Designing a nanobody against a Cytophagales transglycosylase SLT domain

The surface covered by the starting nanobody is largely helical, with aromatic and aliphatic side chains bordered by polar loops and a short strand. It belongs to a transglycosylase SLT domain-containing protein from Cytophagales, and the sequence here may represent just one domain of that protein.

Target: MLILLSYVKENQAAFGAKVSQVASSLGIDPNELMIVMYKESKLNHRVVNSQSGATGLIQFMPSTARSLGTTTAALAAMSNLQQLDYVERYLRTYKGRMKRLIDVYLAVFYPAAMGKASNYVIAKSGSTVYNQNAGLDINRNGAITISDIESWLLSQLPKEAQNYESKKKAIG

Starting nanobody: QVQLQESGGGLVQAGGSLRLSCAASGNTRGIVGMGWYRQAPGKEREFVAGIIFEGINYADSVKGRFTISRDNAKNTVYLQMNSLKPEDTAVYYCAARNLFTNTYYWGQGTQVTVSS

The two are predicted to dock like this:
Amino acid sequence: MLILLSYVKENQAAFGAKVSQVASSLGIDPNELMIVMYKESKLNHRVVNSQSGATGLIQFMPSTARSLGTTTAALAAMSNLQQLDYVERYLRTYKGRMKRLIDVYLAVFYPAAMGKASNYVIAKSGSTVYNQNAGLDINRNGAITISDIESWLLSQLPKEAQNYESKKKAIG
Amino acid sequence: QVQLQESGGGLVQAGGSLRLSCAASGNTRGIVGMGWYRQAPGKEREFVAGIIFEGINYADSVKGRFTISRDNAKNTVYLQMNSLKPEDTAVYYCAARNLFTNTYYWGQGTQVTVSS
Repeated sequence: MLILLSYVKENQAAFGAKVSQVASSLGIDPNELMIVMYKESKLNHRVVNSQSGATGLIQFMPSTARSLGTTTAALAAMSNLQQLDYVERYLRTYKGRMKRLIDVYLAVFYPAAMGKASNYVIAKSGSTVYNQNAGLDINRNGAITISDIESWLLSQLPKEAQNYESKKKAIG
Repeated sequence: QVQLQESGGGLVQAGGSLRLSCAASGNTRGIVGMGWYRQAPGKEREFVAGIIFEGINYADSVKGRFTISRDNAKNTVYLQMNSLKPEDTAVYYCAARNLFTNTYYWGQGTQVTVSS
């Protein structure tokens, strides 16, 4: 069953069906695609960041929109169904590399970190980035890891999404 | 709020060099990356170079000519621009990415003009 559909205010049934089709073509979990789109836009395809110009379901930056053959202005005028075509085009570059929720999130947020193990350290105590983000180091061992980012990501989501990921890890 | 202050822009002849600096001040909690974008007249703002955590990325048009670096003791990033071309003429904006607010903060920009 597709989670987070209650946050989709337009074309809900068709959107859910298309998310499942897109996720299948990319070889990813449709619920984790929903989670990432929720994190980026709360599944509101009309969201525009006035400072950056980031637009839509995965907050396409203007340069990203251009590389996909569109513009942020055009994306803002699209339905959420039409925007999913561009979500698919964007994520197609990473097909085969998105095995975990964190991979799907990093494909949108920070692709250079994709494929790193959960214990890979991305910031150590003493660095400016660590000090600015020390709350991510939950166990306070002086390191921020990929697993810390994923735990933070989950903590920002509705309980439905947290429960889904918890059950998935218990089965897996 | 974070404030971003760019410096180092100016007029330079083709083949020359400039070094841009961007200092972040104010509330820097949650900043995971800083970088540079540029906008030429009549064009869209485009990515130039950025550092997110320890990862460095460049736009293809500047690879090998531009180098981004960071002073970890200061909230400052630098863009060393070598072998400048007239097509590099633009307003260069510093940007900072905040993970917790999922937002970008922007500086006011510094003009770089490369004469032929």

All structures and outcomes here are computed, so each verdict reflects a predicted interface and nothing measured at the bench. Residues are numbered sequentially along each chain, without an antibody numbering scheme. Every change is made in the nanobody, and each step is compared with the reference, meaning the best design up to that point.

Step 1. The changes are isoleucine 31 to arginine in CDR1, glycine 55 to aspartate in CDR2 and leucine 99 to tyrosine in CDR3. The backbones of Ile31 and Gly55 hydrogen-bond to target Asn133 and Tyr110 respectively, while Leu99 rests on target Phe109 and Trp152. Predicted binding is greatly reduced. The variant has no reliable placement on the target, so there are no new contacts to show which change is responsible.

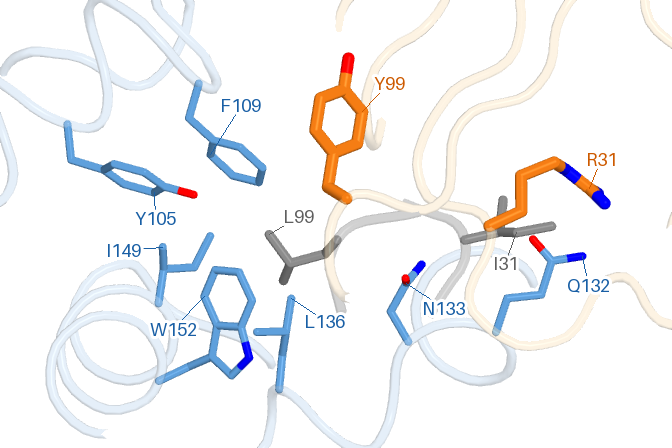
Leucine 99 to tyrosine and isoleucine 31 to arginine near target Phe109, Asn133 and Trp152, with old side chains gray, new ones orange and target residues blue. Here and below, any dashes link polar atoms that lie close in one sampled model; the discussion ignores those that don't recur across predictions.

Step 2. Leucine 99 to methionine is tried alone, again replacing the side chain on target Phe109 and Trp152. This is a poorer predicted binder. Methionine keeps both partners and also reaches target Leu136 and Ile149, and nanobody Thr28 gains a hydrogen bond to target Gln132. These contacts do not explain the decline, and the starting design remains the reference.

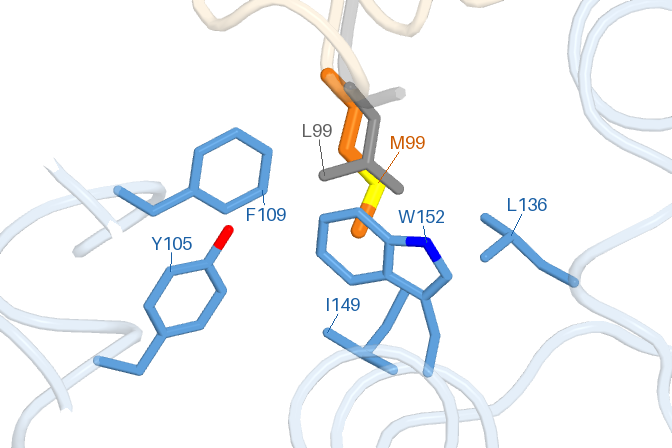
Leucine 99 to methionine among target Phe109, Leu136, Ile149 and Trp152.

Step 3. Leucine 99 to methionine is combined with glycine 33 to alanine in CDR1 and isoleucine 52 to phenylalanine in CDR2. Leu99 sits as before, Gly33 has no consistent partner, and Ile52 meets target Tyr110 through packing and a backbone hydrogen bond. The result is expected to be a much stronger binder and becomes the reference. Ala33 now touches Tyr110, Phe52 spreads across target Leu106, Phe109, Tyr110, Ala113 and Ile149, and Met99 repeats its wider reach. Nanobody Phe47 also settles on target Ala112. Better filling of this hydrophobic surface is the likely reason. Since methionine alone does not help, the gain probably needs one or both of the other changes.

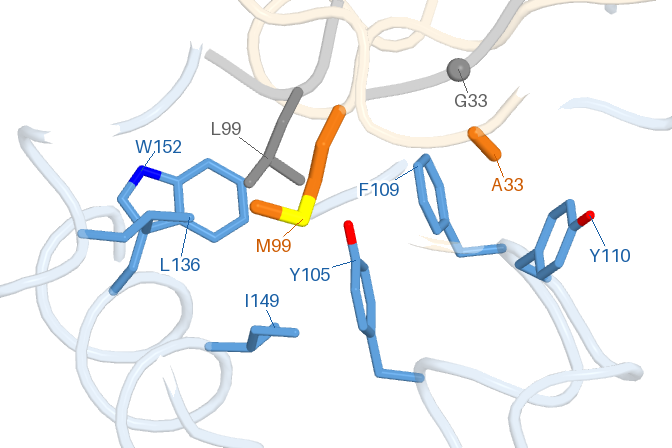
Leucine 99 to methionine and glycine 33 to alanine beside target Phe109, Tyr110 and Trp152.

Step 4. Glycine 50 to aspartate in CDR2 comes with methionine 99 to phenylalanine and tyrosine 104 to isoleucine in CDR3. Gly50 only grazes target Tyr110, Met99 occupies the patch around target Phe109 and Trp152, and Tyr104 lies on target Met61. Predicted binding is sharply reduced. Asp50 hydrogen-bonds to Tyr110 and Phe99 keeps methionine's partners, but Ile104 leaves Met61. Nanobody Val32, Ala33 and Phe47 also lose their packing, which suggests that the new bond cannot make up for a looser fit.

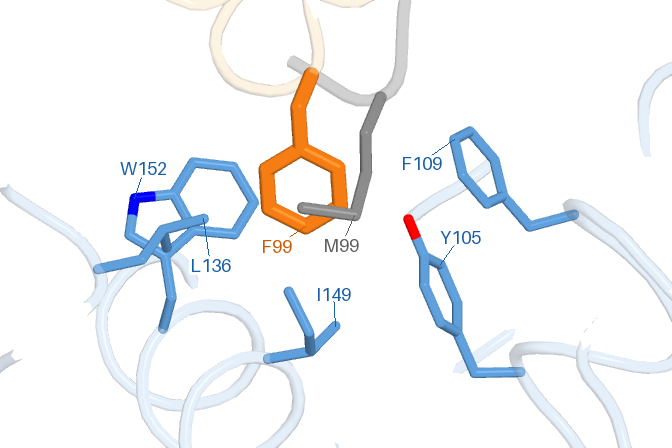
Methionine 99 to phenylalanine against target Phe109, Leu136, Ile149 and Trp152.

Step 5. Next come phenylalanine 52 to tyrosine and, in CDR3, asparagine 102 to lysine. Phe52 covers the hydrophobic surface around target Tyr110, and Asn102 hydrogen-bonds to target Glu40. The pair gives a far poorer predicted binder, with no dependable model of the complex. An added hydroxyl may be hard to accommodate among nonpolar neighbors, but the lysine could equally be responsible.

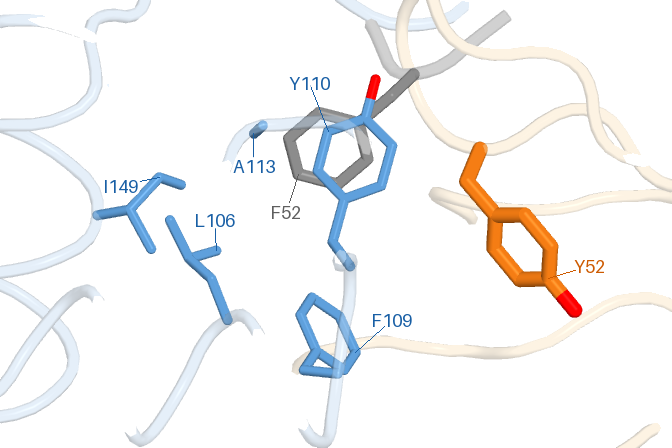
Phenylalanine 52 to tyrosine near target Leu106, Phe109, Tyr110, Ala113 and Ile149.

Step 6. Threonine 28 to histidine and glycine 30 to tyrosine in CDR1 accompany phenylalanine 53 to tyrosine in CDR2. Thr28 and the Gly30 backbone hydrogen-bond to target Gln132, while Phe53 nestles among target Ile122, Ala123, Val129, Asn133, Leu136 and Ile149. A much weaker binder is expected. The prediction settles on no convincing arrangement. Crowding in CDR1 and burial of a hydroxyl at position 53 are both plausible causes.

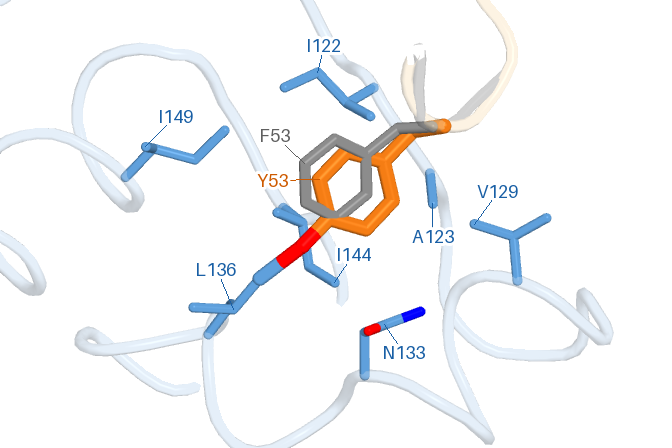
Phenylalanine 53 to tyrosine among target Ile122, Val129, Asn133, Leu136 and Ile149.

Step 7. This variant carries glycine 30 to glutamine, asparagine 102 to isoleucine and tyrosine 104 to isoleucine. The old residues contact target Gln132, Glu40 and Met61 respectively. Predicted binding is heavily reduced, and again the nanobody cannot be placed with confidence. Isoleucine cannot offer asparagine's side-chain hydrogen bond or tyrosine's flat ring, though their separate importance is unknown.

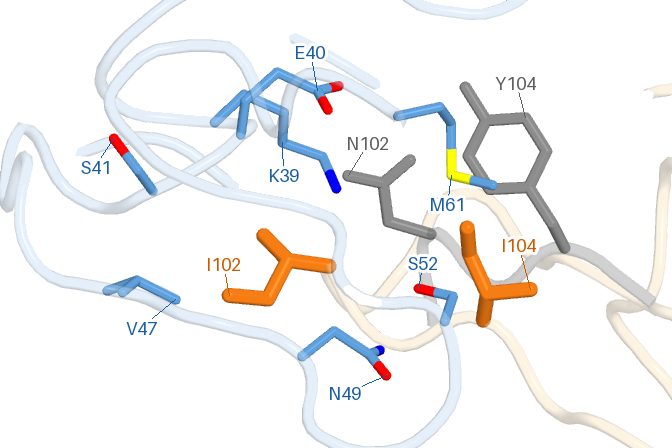
Asparagine 102 to isoleucine and tyrosine 104 to isoleucine near target Glu40, Asn49 and Met61.

Step 8. Phenylalanine 52 to isoleucine and methionine 99 to leucine restore two starting residues, alongside threonine 103 to glycine in CDR3. Phe52 and Met99 both touch target Phe109 and Ile149, among others, whereas Thr103 just brushes target Gln51. The design is a much poorer predicted binder. Ile52 keeps only target Tyr110, Leu99 falls short of Ile149, and Gly103 has no lasting contact. Lost hydrophobic coverage probably matters, although glycine may also loosen the loop. Ala33 is still present, so it is not enough to preserve the earlier gain here.

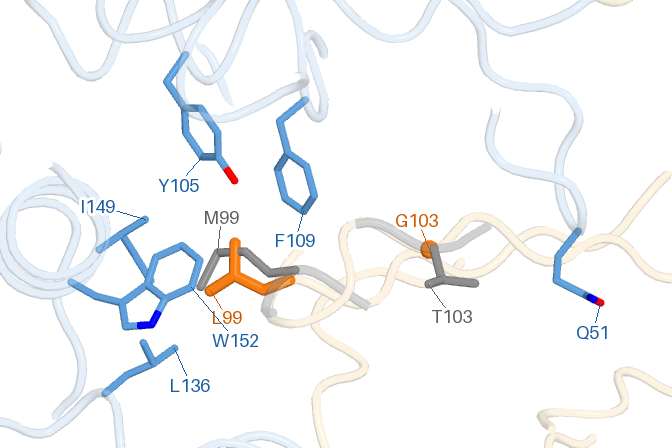
Methionine 99 to leucine and threonine 103 to glycine, with target Gln51, Phe109, Ile149 and Trp152.

Step 9. Glycine 55 to aspartate is now made alone, at a position that in the reference only skims target Ile122. Predicted binding is improved, and this becomes the reference. Asp55 forms a salt bridge with target Lys116, and both hydrogen-bonds to and leans on target Tyr120. A carboxylate seems well matched to this pair of donors at the edge of the hydrophobic surface. The same change appears in step 1, where its companions or the different background evidently obscure any benefit.

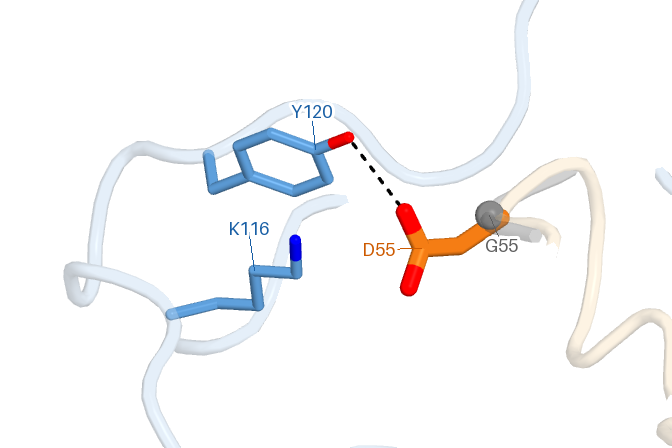
Glycine 55 to aspartate beside target Lys116 and Tyr120.

Step 10. Glycine 50 to tyrosine is paired with phenylalanine 53 to methionine. Gly50 is in marginal contact with target Tyr110, and Phe53 fills the pocket between target Ile122, Val129, Leu136 and Ile149. This is expected to be a far weaker binder. The nanobody shifts on the target, Tyr50 finds no steady partner, and Met53 retains only Ile122 and Val129. Nanobody Val32, Ala33 and Phe47 lose their packing too. Bulk at position 50, an underfilled pocket or both could account for this.

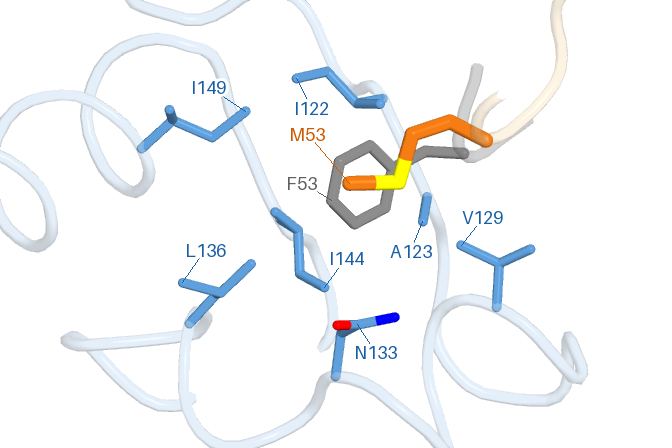
Phenylalanine 53 to methionine among target Ile122, Val129, Leu136 and Ile149.

Step 11. Both changes lie in CDR3: phenylalanine 100 to aspartate and threonine 103 to aspartate. Phe100 packs against target Leu136 and Trp152, while Thr103 has no regular partner. The variant is a better predicted binder and takes over as the reference. Asp100 makes only glancing contact with target Lys39 and Trp152, and Asp103 hydrogen-bonds to target Asn49. In CDR2, Phe52 gains target Ile122, Glu54 gains target Ser127, and Asn57 bonds to target Lys116, while CDR1 gives up its hydrogen bonds to target Gln132 and Asn133. The new polar contacts and closer seating of CDR2 may outweigh the losses, but neither aspartate can be credited separately.

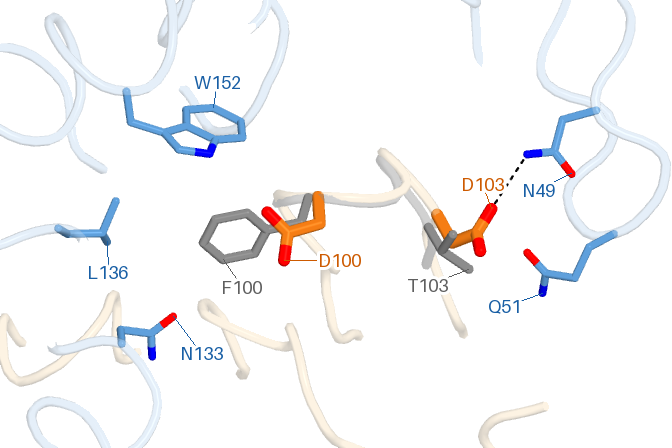
Phenylalanine 100 to aspartate and threonine 103 to aspartate near target Asn49, Leu136 and Trp152.

Step 12. Glycine 50 to arginine is the only change, at the position that lightly touches target Tyr110. Predicted binding is greatly reduced. Arg50 packs on Tyr110 and the CDR1 hydrogen bonds return, but nanobody Glu44, Phe47 and Glu54 lose their contacts with target Ser67, Ala112 and Ser127. Phe47 loses Ala112 in every variant that replaces Gly50, suggesting that a side chain here, whether acidic, aromatic or basic, disturbs the close approach.

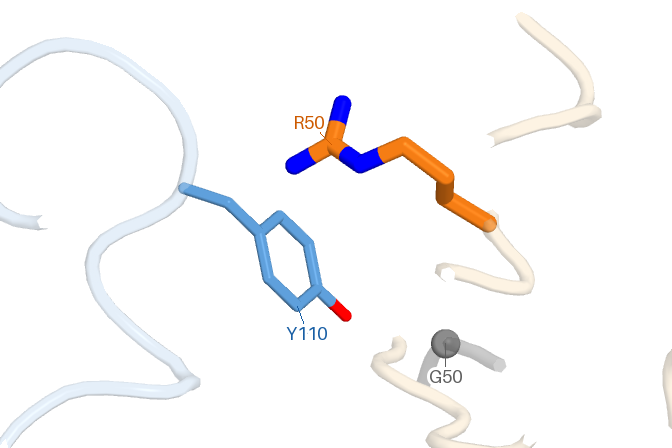
Glycine 50 to arginine next to target Tyr110.

Step 13. In CDR3, asparagine 98 to valine joins methionine 99 to glutamine. Asn98 scarcely meets target Phe109, whereas Met99 contacts Phe109, Leu136, Ile149 and Trp152. The outcome is a much poorer predicted binder. Val98 remains peripheral, Gln99 keeps only the aromatic partners, and nanobody Asp103 loses its bond to target Asn49. Glutamine is about as long as methionine, so its polar amide may be the problem, though valine could also reshape the loop.

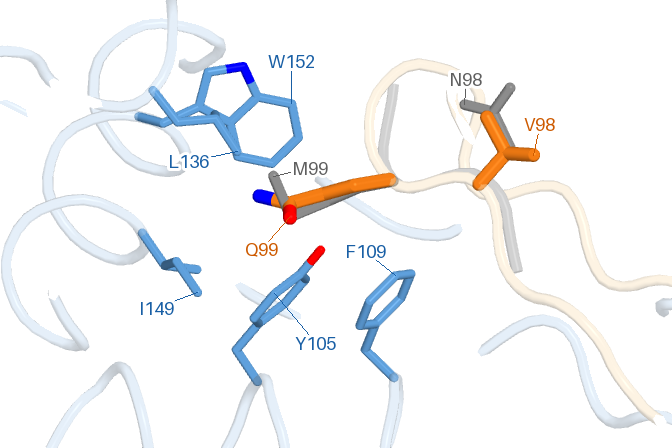
Methionine 99 to glutamine and asparagine 98 to valine by target Phe109, Leu136, Ile149 and Trp152.

Step 14. Aspartate 55 to glutamate and asparagine 57 to lysine in CDR2 come with aspartate 100 to phenylalanine. Asp55 engages target Lys116 and Tyr120, Asn57 hydrogen-bonds to Lys116 and the backbone of target Ala112, and Asp100 hardly touches the target. Binding is expected to be much weaker. Glu55 preserves the salt bridge and hydrogen bond, and Phe100 regains target Leu136 and Trp152, but Lys57 merely rests on Ala112. Trading hydrogen bonds for a positive charge near Lys116 is one plausible cost, although the changes are not separated.

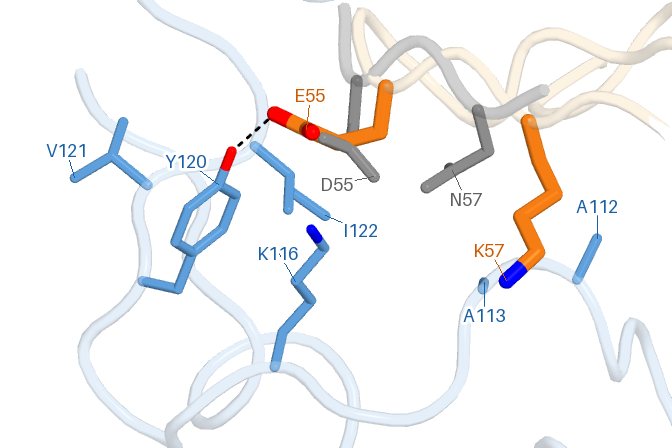
Aspartate 55 to glutamate and asparagine 57 to lysine near target Ala112, Lys116 and Tyr120.

Step 15. The changes are phenylalanine 53 to leucine, aspartate 55 to valine and, in CDR3, threonine 101 to serine. Phe53 fills its pocket, Asp55 pairs with target Lys116 and Tyr120, and Thr101 has no stable contact. Predicted binding is steeply reduced. Leu53 reaches only target Ile122 and Asn133, Val55 touches Lys116 and Ile122 without the polar bonds, and Ser101 stays unengaged. The emptier pocket and missing salt bridge probably both contribute.

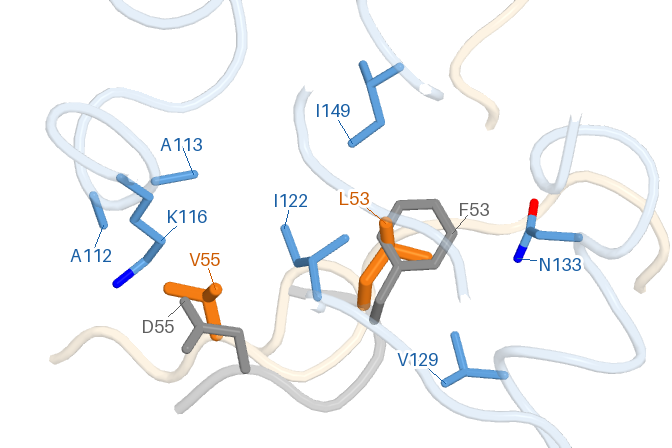
Phenylalanine 53 to leucine and aspartate 55 to valine, with target Lys116, Ile122, Val129 and Asn133.

Step 16. CDR3 receives arginine 97 to tyrosine, asparagine 102 to alanine and aspartate 103 to glutamate. Arg97 lies on target Phe109 and hydrogen-bonds to its backbone, while Asn102 and Asp103 bond to target Glu40 and Asn49 respectively. A far weaker binder is expected. Tyr97 stays on Phe109 but bonds to target Tyr105, Ala102 touches target Lys39, and Glu103 has no steady partner. Nanobody Ala33 and Phe47 also lose their packing. The loop's polar contacts seem to depend on side-chain length as well as chemistry.

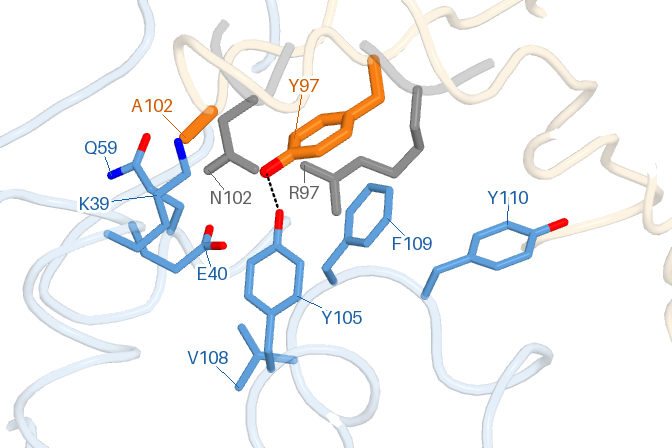
Arginine 97 to tyrosine and asparagine 102 to alanine near target Lys39, Glu40, Tyr105 and Phe109.

Step 17. CDR1 receives arginine 29 to tyrosine and valine 32 to glutamine. Arg29 only grazes target Gln132, and Val32 packs against target Phe109. Predicted binding is essentially unchanged, so the reference stays. Tyr29 rests on Gln132 and hydrogen-bonds to its backbone, while Gln32 exchanges Phe109 for a hydrogen bond to target Asn133. The gains and the lost packing may roughly cancel.

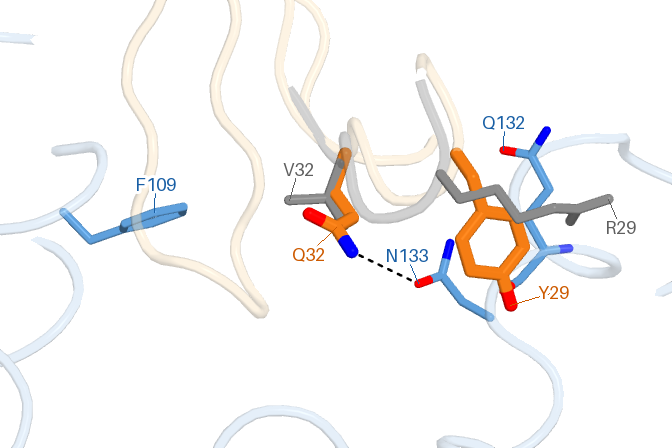
Valine 32 to glutamine and arginine 29 to tyrosine beside target Phe109, Gln132 and Asn133.

The best design overall is the one from step 11, carrying Ala33, Phe52 and Met99 from step 3, Asp55 from step 9, and Asp100 and Asp103. It is a far better predicted binder than the start, and its interface is modelled with confidence.

Final nanobody: QVQLQESGGGLVQAGGSLRLSCAASGNTRGIVAMGWYRQAPGKEREFVAGIFFEDINYADSVKGRFTISRDNAKNTVYLQMNSLKPEDTAVYYCAARNMDTNDYYWGQGTQVTVSS

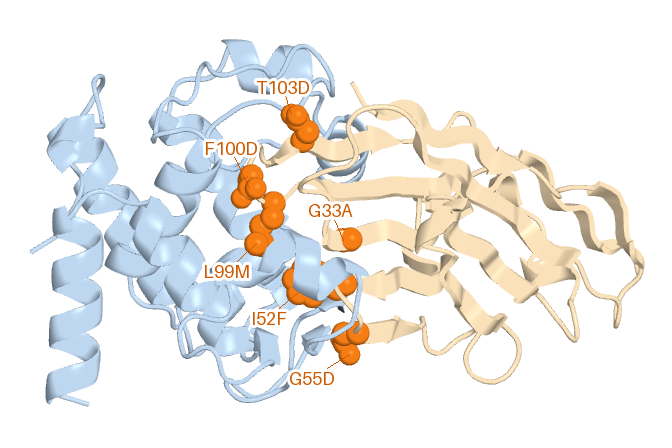
The whole final complex, with the target pale blue, the nanobody pale orange and side chains that differ from the start as orange spheres.

For this target, the predictions favor a hydrophobic center supplied by CDR2 and CDR3. Nanobody Phe52 and Ala33 cover target Tyr110, Phe53 fills the pocket between target Ile122, Val129, Leu136 and Ile149, and Met99 spans target Phe109 to Trp152. The preferred side chains are phenylalanine at 52 and 53 and a flexible nonpolar one at 99, although methionine is favored only in combination.

Around that center, the predictions favor matched polar groups. The clearest case is nanobody Asp55 against target Lys116 and Tyr120, with Asn57 alongside. In CDR3, Arg97 bonds to the backbone of target Phe109, Asn102 to target Glu40 and Asp103 to target Asn49, while Tyr104 rests on target Met61. Position 100 can do without a ring, at least alongside Asp103, and the CDR1 bonds to target Gln132 and Asn133 appear dispensable.

The predictions argue most directly against enlarging nanobody Gly50. With less certainty, because these changes come in groups, they also disfavor smaller or hydroxyl-bearing replacements at 52 and 53, polar ones at 99, a positive charge at 57, and replacing Asn102 or Tyr104.